Greasy Strands, a Loop Tryptophan and Scattered Charges: Building a Binder for a DUF469 Family Protein

The target is a DUF469 family protein from Pseudomonadota, and the sequence shown may be one domain of it. Its binding site poses a mixed chemical problem. Leu60, Phe61, Ala62, Phe68 and Val70 form a greasy strand surface, with Trp107 and Tyr108 on a nearby loop. Around them lie acids (Glu42, Asp43, Asp47, Glu55) and bases (Lys3, Arg9, Arg12, Lys16). A binder has to cover the grease and still give the charges suitable partners.

Everything said here about structure and binding comes from computer prediction, not from experiment.

Target sequence: MLKPVSKPRSRRLRKKLHIDEFQQLGFRIEFKLRPGMTDAQEDNFWDEFILEAIEANQLLFAGSETGFVVPMGSVSATPEHQQRVQTWLKARLEVFSVNIGPLMDAWYPESL

The starting binder has two helices joined by a short loop. In its model, Phe43 on helix 2 covers the strand surface, while Phe16 on helix 1 and Val47 on helix 2 lean on Trp107. This design is the first current lead.

Starting binder sequence: NLEEELEELEYLFEQFGKWIDEEYEAVKEASKSKSRLRSTEKFKEKVEEKFEEMFEFFEEELEEEEQ

1. The first mutant carries S35L and F43V, both on helix 2. Ser35 hydrogen-bonds to target Asp47 and touches Ile50 and Leu51; Phe43 covers Leu60, Phe61, Ala62, Phe68 and Val70. The mutant is predicted to bind much more weakly, so the lead stands. The model finds no reliable docked arrangement, leaving no new contacts to read. Valine is smaller than phenylalanine and probably fills the greasy surface less well, but the pair does not separate the two mutations.

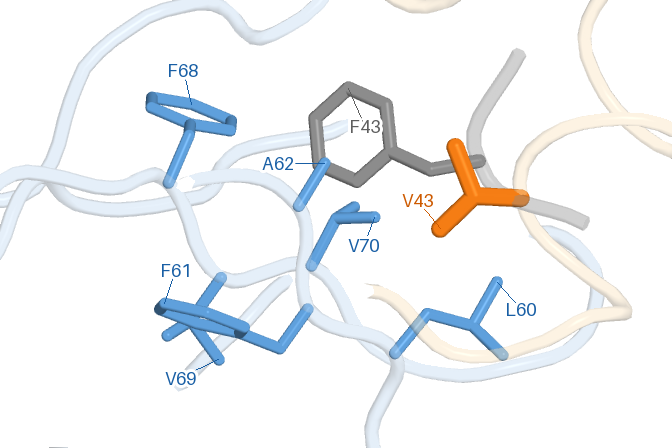
Close-up of F43V near target Leu60, Phe61, Phe68 and Val70, with the old side chain in gray, the new one in orange and the target's residues in blue. Throughout, dashed lines are the polar contacts of just the one model drawn; a bond that most other predictions lack is treated as absent in the text.

2. This mutant combines L9F on helix 1 with S31Y in the loop. Leu9 has only slight contact with target Tyr108, while Ser31 hydrogen-bonds to Asp43. Together the mutations are predicted to be strongly deleterious, and the lead is unchanged. Again no dependable pose emerges, so the contacts cannot say which mutation matters more.

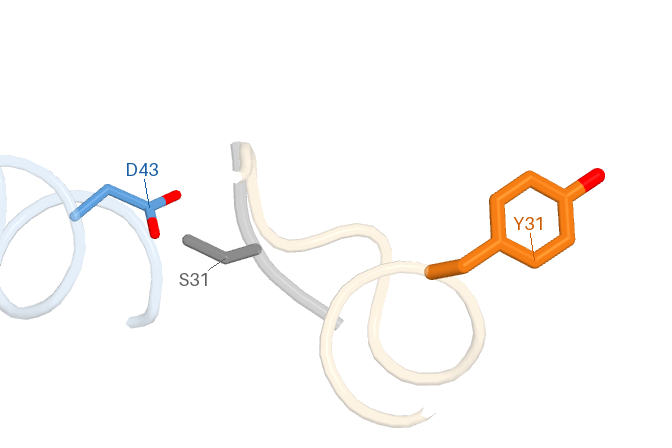
Close-up of S31Y, laid onto the earlier design's pose, beside target Asp43.

3. K46L is a single mutation on helix 2. Lys46 lies against target Val70 and Trp107 and hydrogen-bonds to the backbone of Gly73. The mutant is predicted to bind more tightly and becomes the current lead. Leu46 gives up the hydrogen bond but keeps its contact with Trp107. A compact, uncharged side chain probably suits this greasy spot better than a charged one.

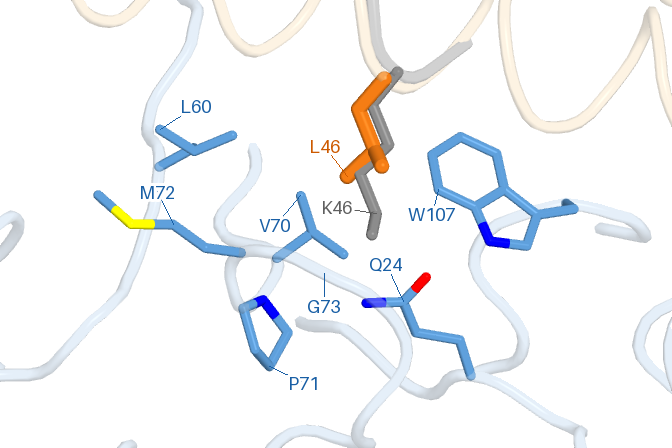
Close-up of K46L near target Leu60, Val70, Gly73 and Trp107.

4. Next come F16P on helix 1 and E60R on helix 2. Phe16 leans on target Trp107; Glu60 lightly touches Arg12 and Lys16. The pair is predicted to diminish binding, so Phe16 and Glu60 stay. Pro16 keeps only a trace of the Trp107 contact, and Arg60 has no lasting one, although Leu12 now reaches Tyr108. Proline fits poorly inside a helix and lacks an aromatic ring, which may explain the loss, but E60R could contribute.

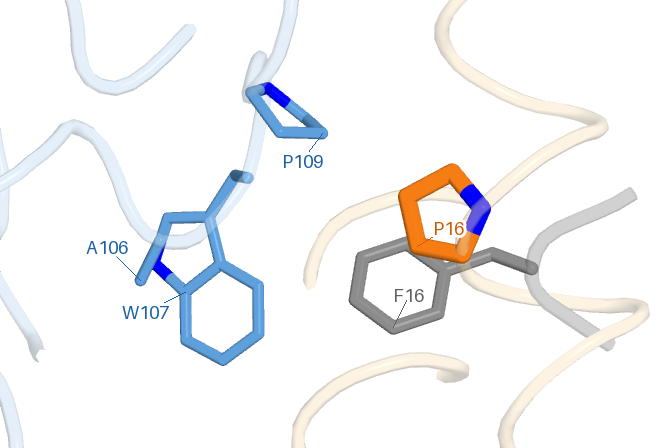
Close-up of F16P near target Ala106, Trp107 and Pro109.

5. Four mutations arrive together: E5H, S31M, E53K and F57I. Glu5 slightly touches target Val5, Ser31 hydrogen-bonds to Asp43, Glu53 hydrogen-bonds to His18, and Phe57 sits against Arg9, Leu13 and Leu17. The mutant is predicted to bind far more weakly, and none of the four is kept. With no trustworthy pose and four simultaneous mutations, the cause stays open.

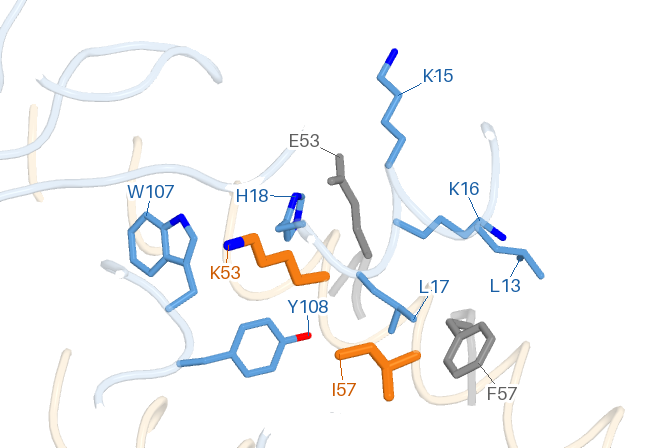
Close-up of F57I and E53K, laid onto the earlier design's pose, near target Leu13, Leu17 and His18.

6. Another set of four follows: E7A, L12Y and V27N on helix 1, and S39A on helix 2. Glu7 and Val27 have no lasting target contact. Leu12 touches Pro109, while Ser39 touches Ile50 and hydrogen-bonds to the backbone of Phe61. The combination is predicted to boost binding, and all four mutations enter the current lead. Tyr12 now hydrogen-bonds to Glu110 and the backbone of Met1 and rests on Met1, Leu2 and Tyr108; Asn27 hydrogen-bonds to the backbone of Gly63. Ala39 keeps only Ile50. The new polar contacts may help, but no single mutation can claim the gain.

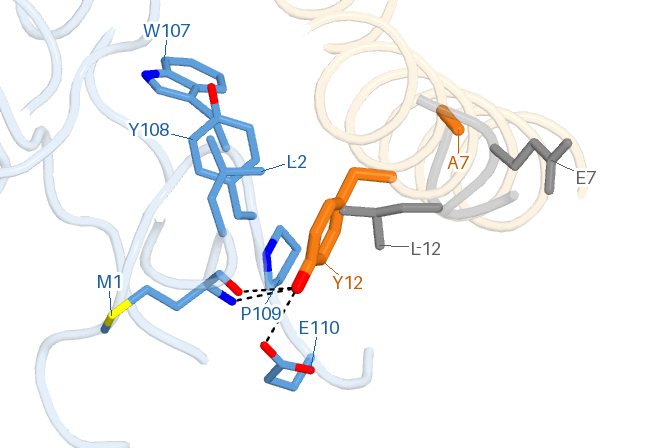
Close-up of L12Y and E7A near target Met1, Leu2, Tyr108 and Glu110.

7. K42R and L46F are neighbors on helix 2. Lys42 forms a salt bridge with target Glu55 and touches Leu60; Leu46 lies against Leu60 and Trp107. The mutant is predicted to bind more weakly, so Lys42 and Leu46 remain. Arg42 preserves the salt bridge, and Phe46 gains contacts with Gln24, Val70, Met72 and Gly73. Elsewhere, Glu8 loses Lys3 and Leu9 loses Leu17. The larger ring may disturb the fit of helix 1, though the pair leaves this uncertain.

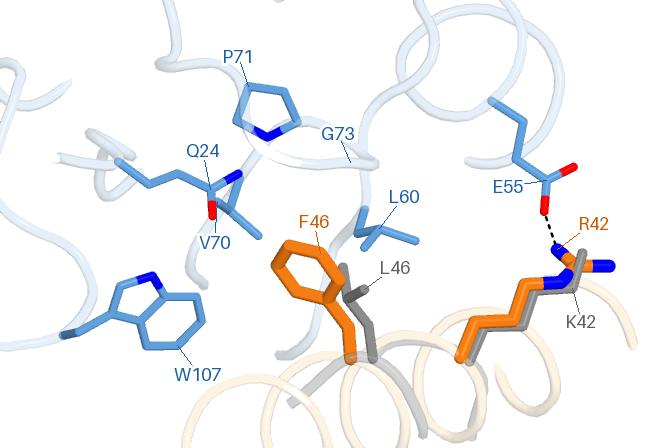
Close-up of L46F and K42R near target Glu55, Leu60, Val70 and Trp107.

8. On helix 1, E5K and Y12H are tried together. Glu5 pairs with target Arg9 and touches Val5, while Tyr12 has the Met1, Leu2, Tyr108 and Glu110 contacts described above. The result is predicted to be strongly deleterious, and the lead keeps both residues. Lys5 has no lasting contact, and His12 retains only Pro109. Lysine's positive charge cannot pair with Arg9, a plausible part of the loss, but Y12H is not tested separately.

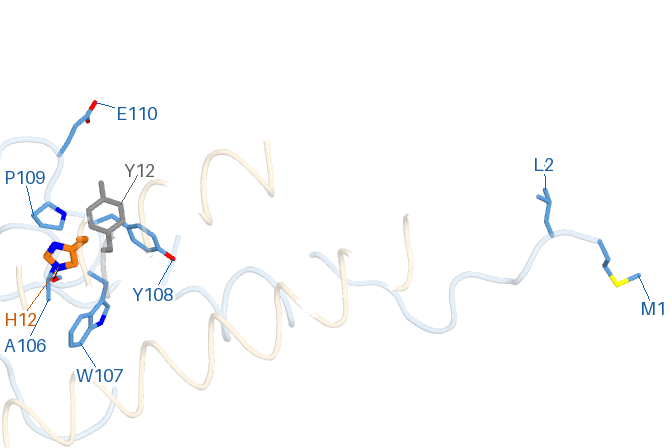
Close-up of Y12H near target Met1, Leu2, Tyr108, Pro109 and Glu110.

9. L46F now stands alone. In the lead, Leu46 touches target Leu60 and Trp107. The mutant is predicted to bind much more weakly, so Leu46 stays. Phe46 actually touches more residues, adding Val70, Met72 and Gly73, while Glu8 again loses Lys3 and Leu9 loses Leu17. This isolates L46F as harmful in the model. Its extra bulk may cost more in fit than the local contacts repay.

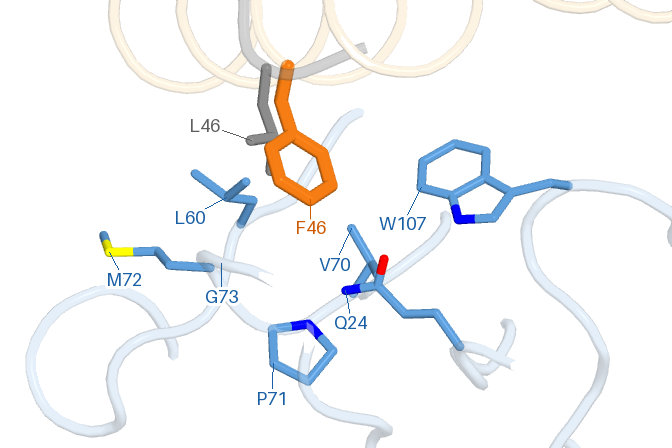
Close-up of L46F as a single mutation, near target Leu60, Val70, Met72 and Trp107.

10. E60K reverses a charge near the end of helix 2. Glu60 has no lasting target contact in the current lead. The mutation is predicted to be neutral and is not carried forward. Lys60 makes no lasting contact either, which fits a position that contributes little directly.

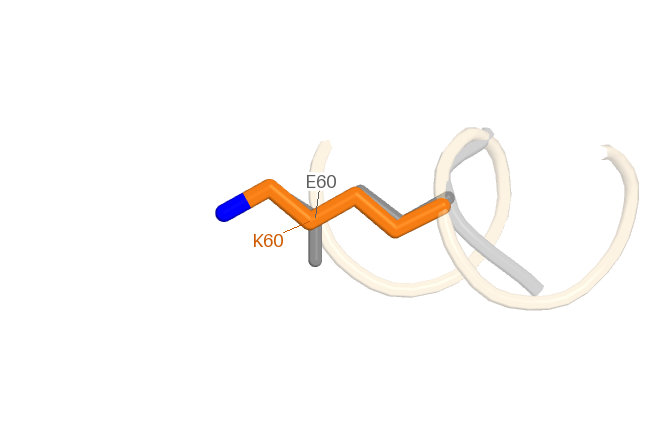
Close-up of E60K, where no target residue is close enough to be drawn.

11. R36L and F58L both alter helix 2. Arg36 lies against target Trp46 and Ser64; Phe58 touches Leu13 and Leu17. The mutant is predicted to bind more tightly, and both mutations join the current lead. Leu36 keeps its old neighbors and adds Phe61, while Leu58 keeps only Leu17. Uncharged Leu36 may suit the greasy Trp46 and Phe61 better, but the two mutations share the result. Notably, the gain comes even though Ser31 loses its hydrogen bond to Asp43.

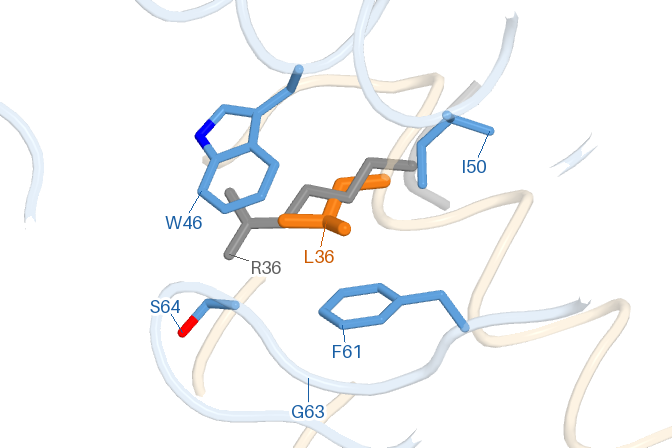
Close-up of R36L near target Trp46, Phe61 and Ser64.

12. Here E8L on helix 1 joins S35K, K50R and M54R on helix 2. Glu8 touches target Leu2 and Lys3 and hydrogen-bonds to the backbone of Lys3. Ser35 hydrogen-bonds to Asp47, Lys50 touches Trp107, and Met54 rests on Leu17 and Tyr108. Binding is predicted to be much weaker, so the lead is unchanged. Leu8 loses its contacts; Lys35 still touches Asp47, Arg50 gains the backbone of Gly73, and Arg54 exchanges Tyr108 for His18 and Trp107. Losing the acid near Lys3 may hurt, but four mutations blur the cause.

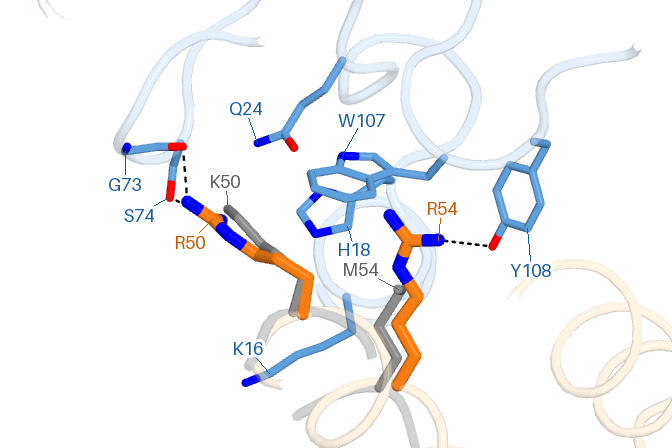
Close-up of K50R and M54R near target His18, Gly73, Trp107 and Tyr108.

13. F51E is a single mutation on helix 2, where Phe51 lies against target Trp107 and Tyr108. It is predicted to be strongly deleterious, and Phe51 remains. Glu51 has no lasting target contact. A charged side chain is probably a poor replacement for an aromatic ring beside two other aromatics.

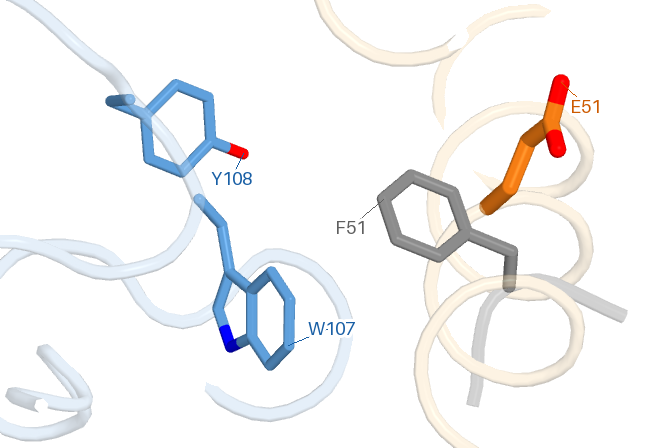
Close-up of F51E near target Trp107 and Tyr108.

14. The same position changes again in F51Y, now with Q15K on helix 1. Gln15 has no lasting contact, and Phe51 touches target Trp107 and Tyr108. The pair is predicted to bind about as well as the lead, which does not change. Tyr51 stays against Tyr108 and hydrogen-bonds to the backbone of Trp107; Lys15 hydrogen-bonds to the backbone of Glu110. Tyrosine keeps the aromatic ring, which may be why it is tolerated.

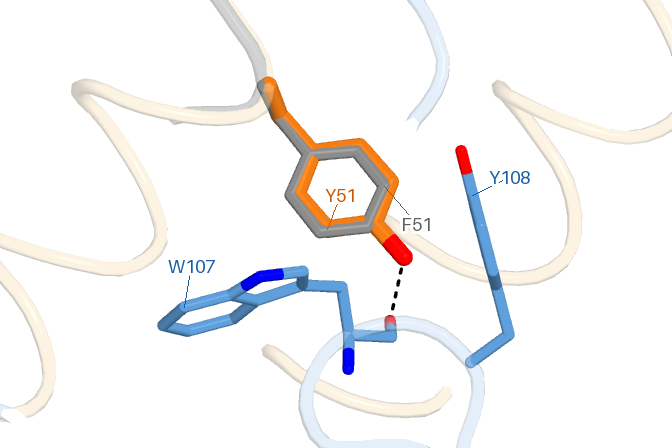
Close-up of F51Y near target Trp107 and Tyr108.

15. L36F and L58Q revisit two helix 2 positions. Leu36 lies against target Trp46, Phe61 and Ser64; Leu58 touches Leu17. The mutant is predicted to bind much more weakly, so both leucines stay. Phe36 trades Ser64 for Ile50, while Gln58 loses Leu17. Polar glutamine is a likely poor match for Leu17, although the larger Phe36 may also be to blame.

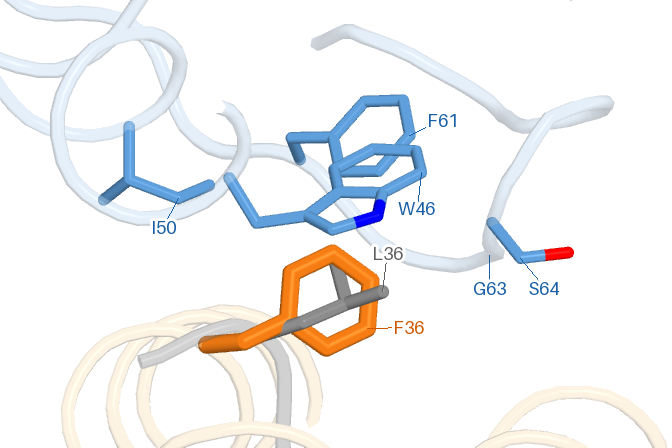
Close-up of L36F near target Trp46, Ile50, Phe61 and Ser64.

16. This mutant carries E5F, E8F and E23L on helix 1 with S35H on helix 2. Glu5 pairs with target Arg9, Glu8 contacts Leu2 and Lys3, Glu23 touches Gly63, and Ser35 hydrogen-bonds to Asp47. The set is predicted to diminish binding greatly, and nothing is carried forward. Phe5 moves to Leu17, Phe8 has no lasting contact, Leu23 adds Ala62, and His35 adds Ile50 and Leu51. Removing negative charge near Arg9 and Lys3 may be costly, but the share of each mutation is unknown.

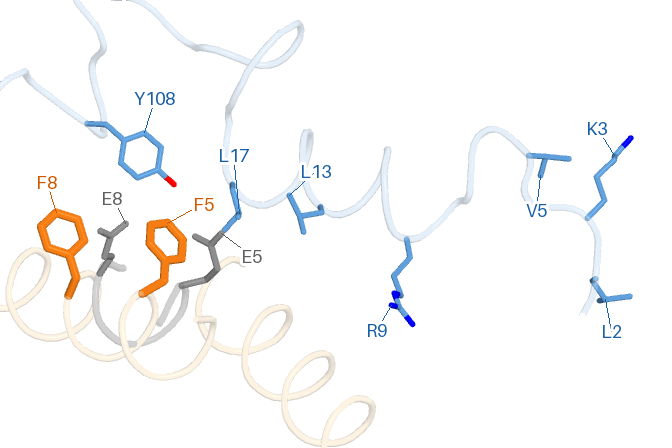
Close-up of E5F and E8F near target Leu2, Lys3, Arg9 and Leu17.

17. E14K on helix 1 is paired with S35R on helix 2. Glu14 has no lasting contact, while Ser35 touches and hydrogen-bonds to target Asp47. The mutant is predicted to be neutral, and the lead stays as it is. Lys14 remains without contacts; Arg35 touches Asp47, Ile50 and Leu51. Arginine's positive charge near Asp47 may offset the lost hydrogen bond.

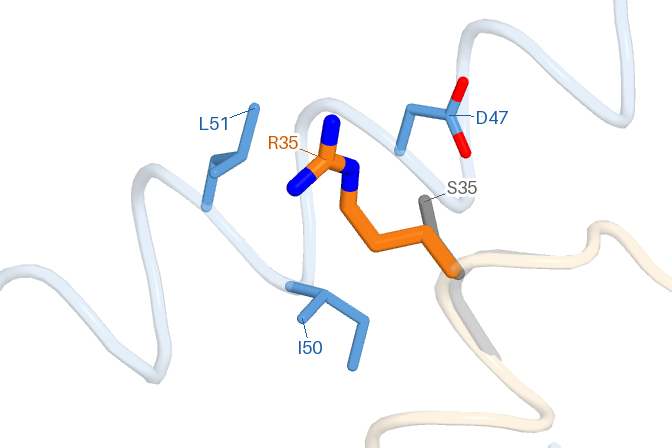
Close-up of S35R near target Asp47, Ile50 and Leu51.

18. F43L and F51L shrink two aromatic residues on helix 2. Phe43 covers target Leu60, Phe61, Ala62, Phe68 and Val70, and Phe51 touches Trp107 and Tyr108. The mutant is predicted to bind much more weakly, so both phenylalanines stay. Leu43 keeps only Leu60 and Ala62, and Leu51 has no lasting contact. Smaller side chains without rings probably cover these surfaces less well, though the pair does not divide the loss.

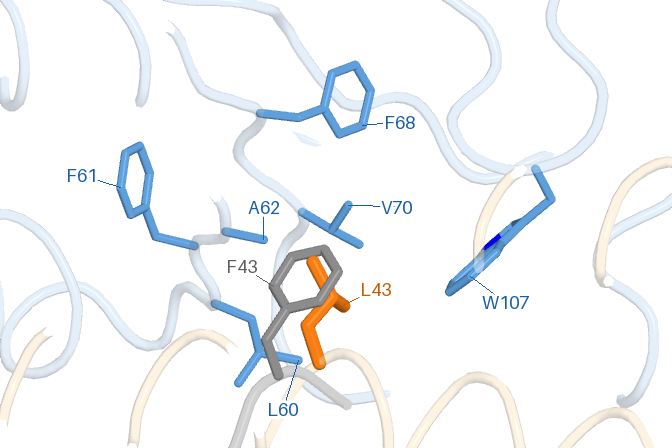
Close-up of F43L near target Leu60, Phe61, Phe68 and Val70.

The best design is therefore the lead set by R36L and F58L, which also carries K46L, E7A, L12Y, V27N and S39A. It is predicted to bind much more tightly than the starting binder.

Final binder sequence: NLEEELAELEYYFEQFGKWIDEEYEANKEASKSKSLLRATEKFKELVEEKFEEMFEFLEEELEEEEQ

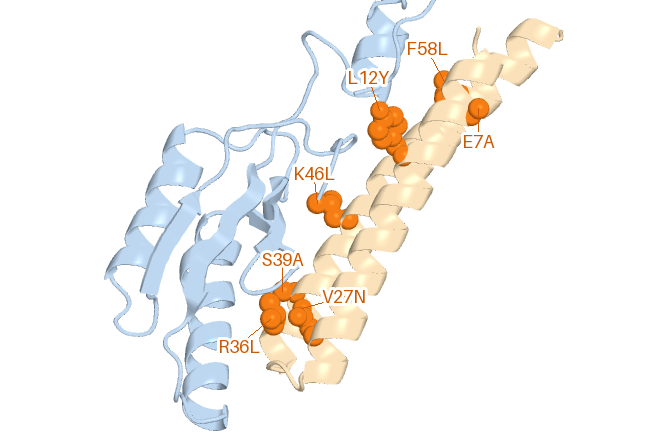
The whole final complex, with the target in pale blue, the binder in pale orange and the side chains that differ from the start as orange spheres.

What does this target want from a binder? The predictions favor a greasy center on helix 2. Position 43 appears to need a large aromatic against the strands, since valine and leucine both fall short, though each was tested with a partner. Position 51 favors an aromatic beside Trp107 and Tyr108: glutamate alone is harmful, while tyrosine is tolerated. Position 46 favors leucine over both lysine and phenylalanine, a reminder that more contacts need not mean stronger predicted binding. Leucines at 36 and 58 also look favorable, but they were only tested together.

On helix 1, the predictions favor keeping glutamates at 5 and 8, near Arg9 and Lys3, and tyrosine at 12, although every test there involved several mutations. Phenylalanine at 16 looks preferable to proline, with similar doubt. Lys32 and Lys42 offer matching charges to Glu42 and Glu55. Positions 35 and 60 seem more forgiving, as S35R and E60K appear in neutral mutants. The main things to avoid are a charge at 51, extra bulk at 46 and the loss of ring contacts at 43.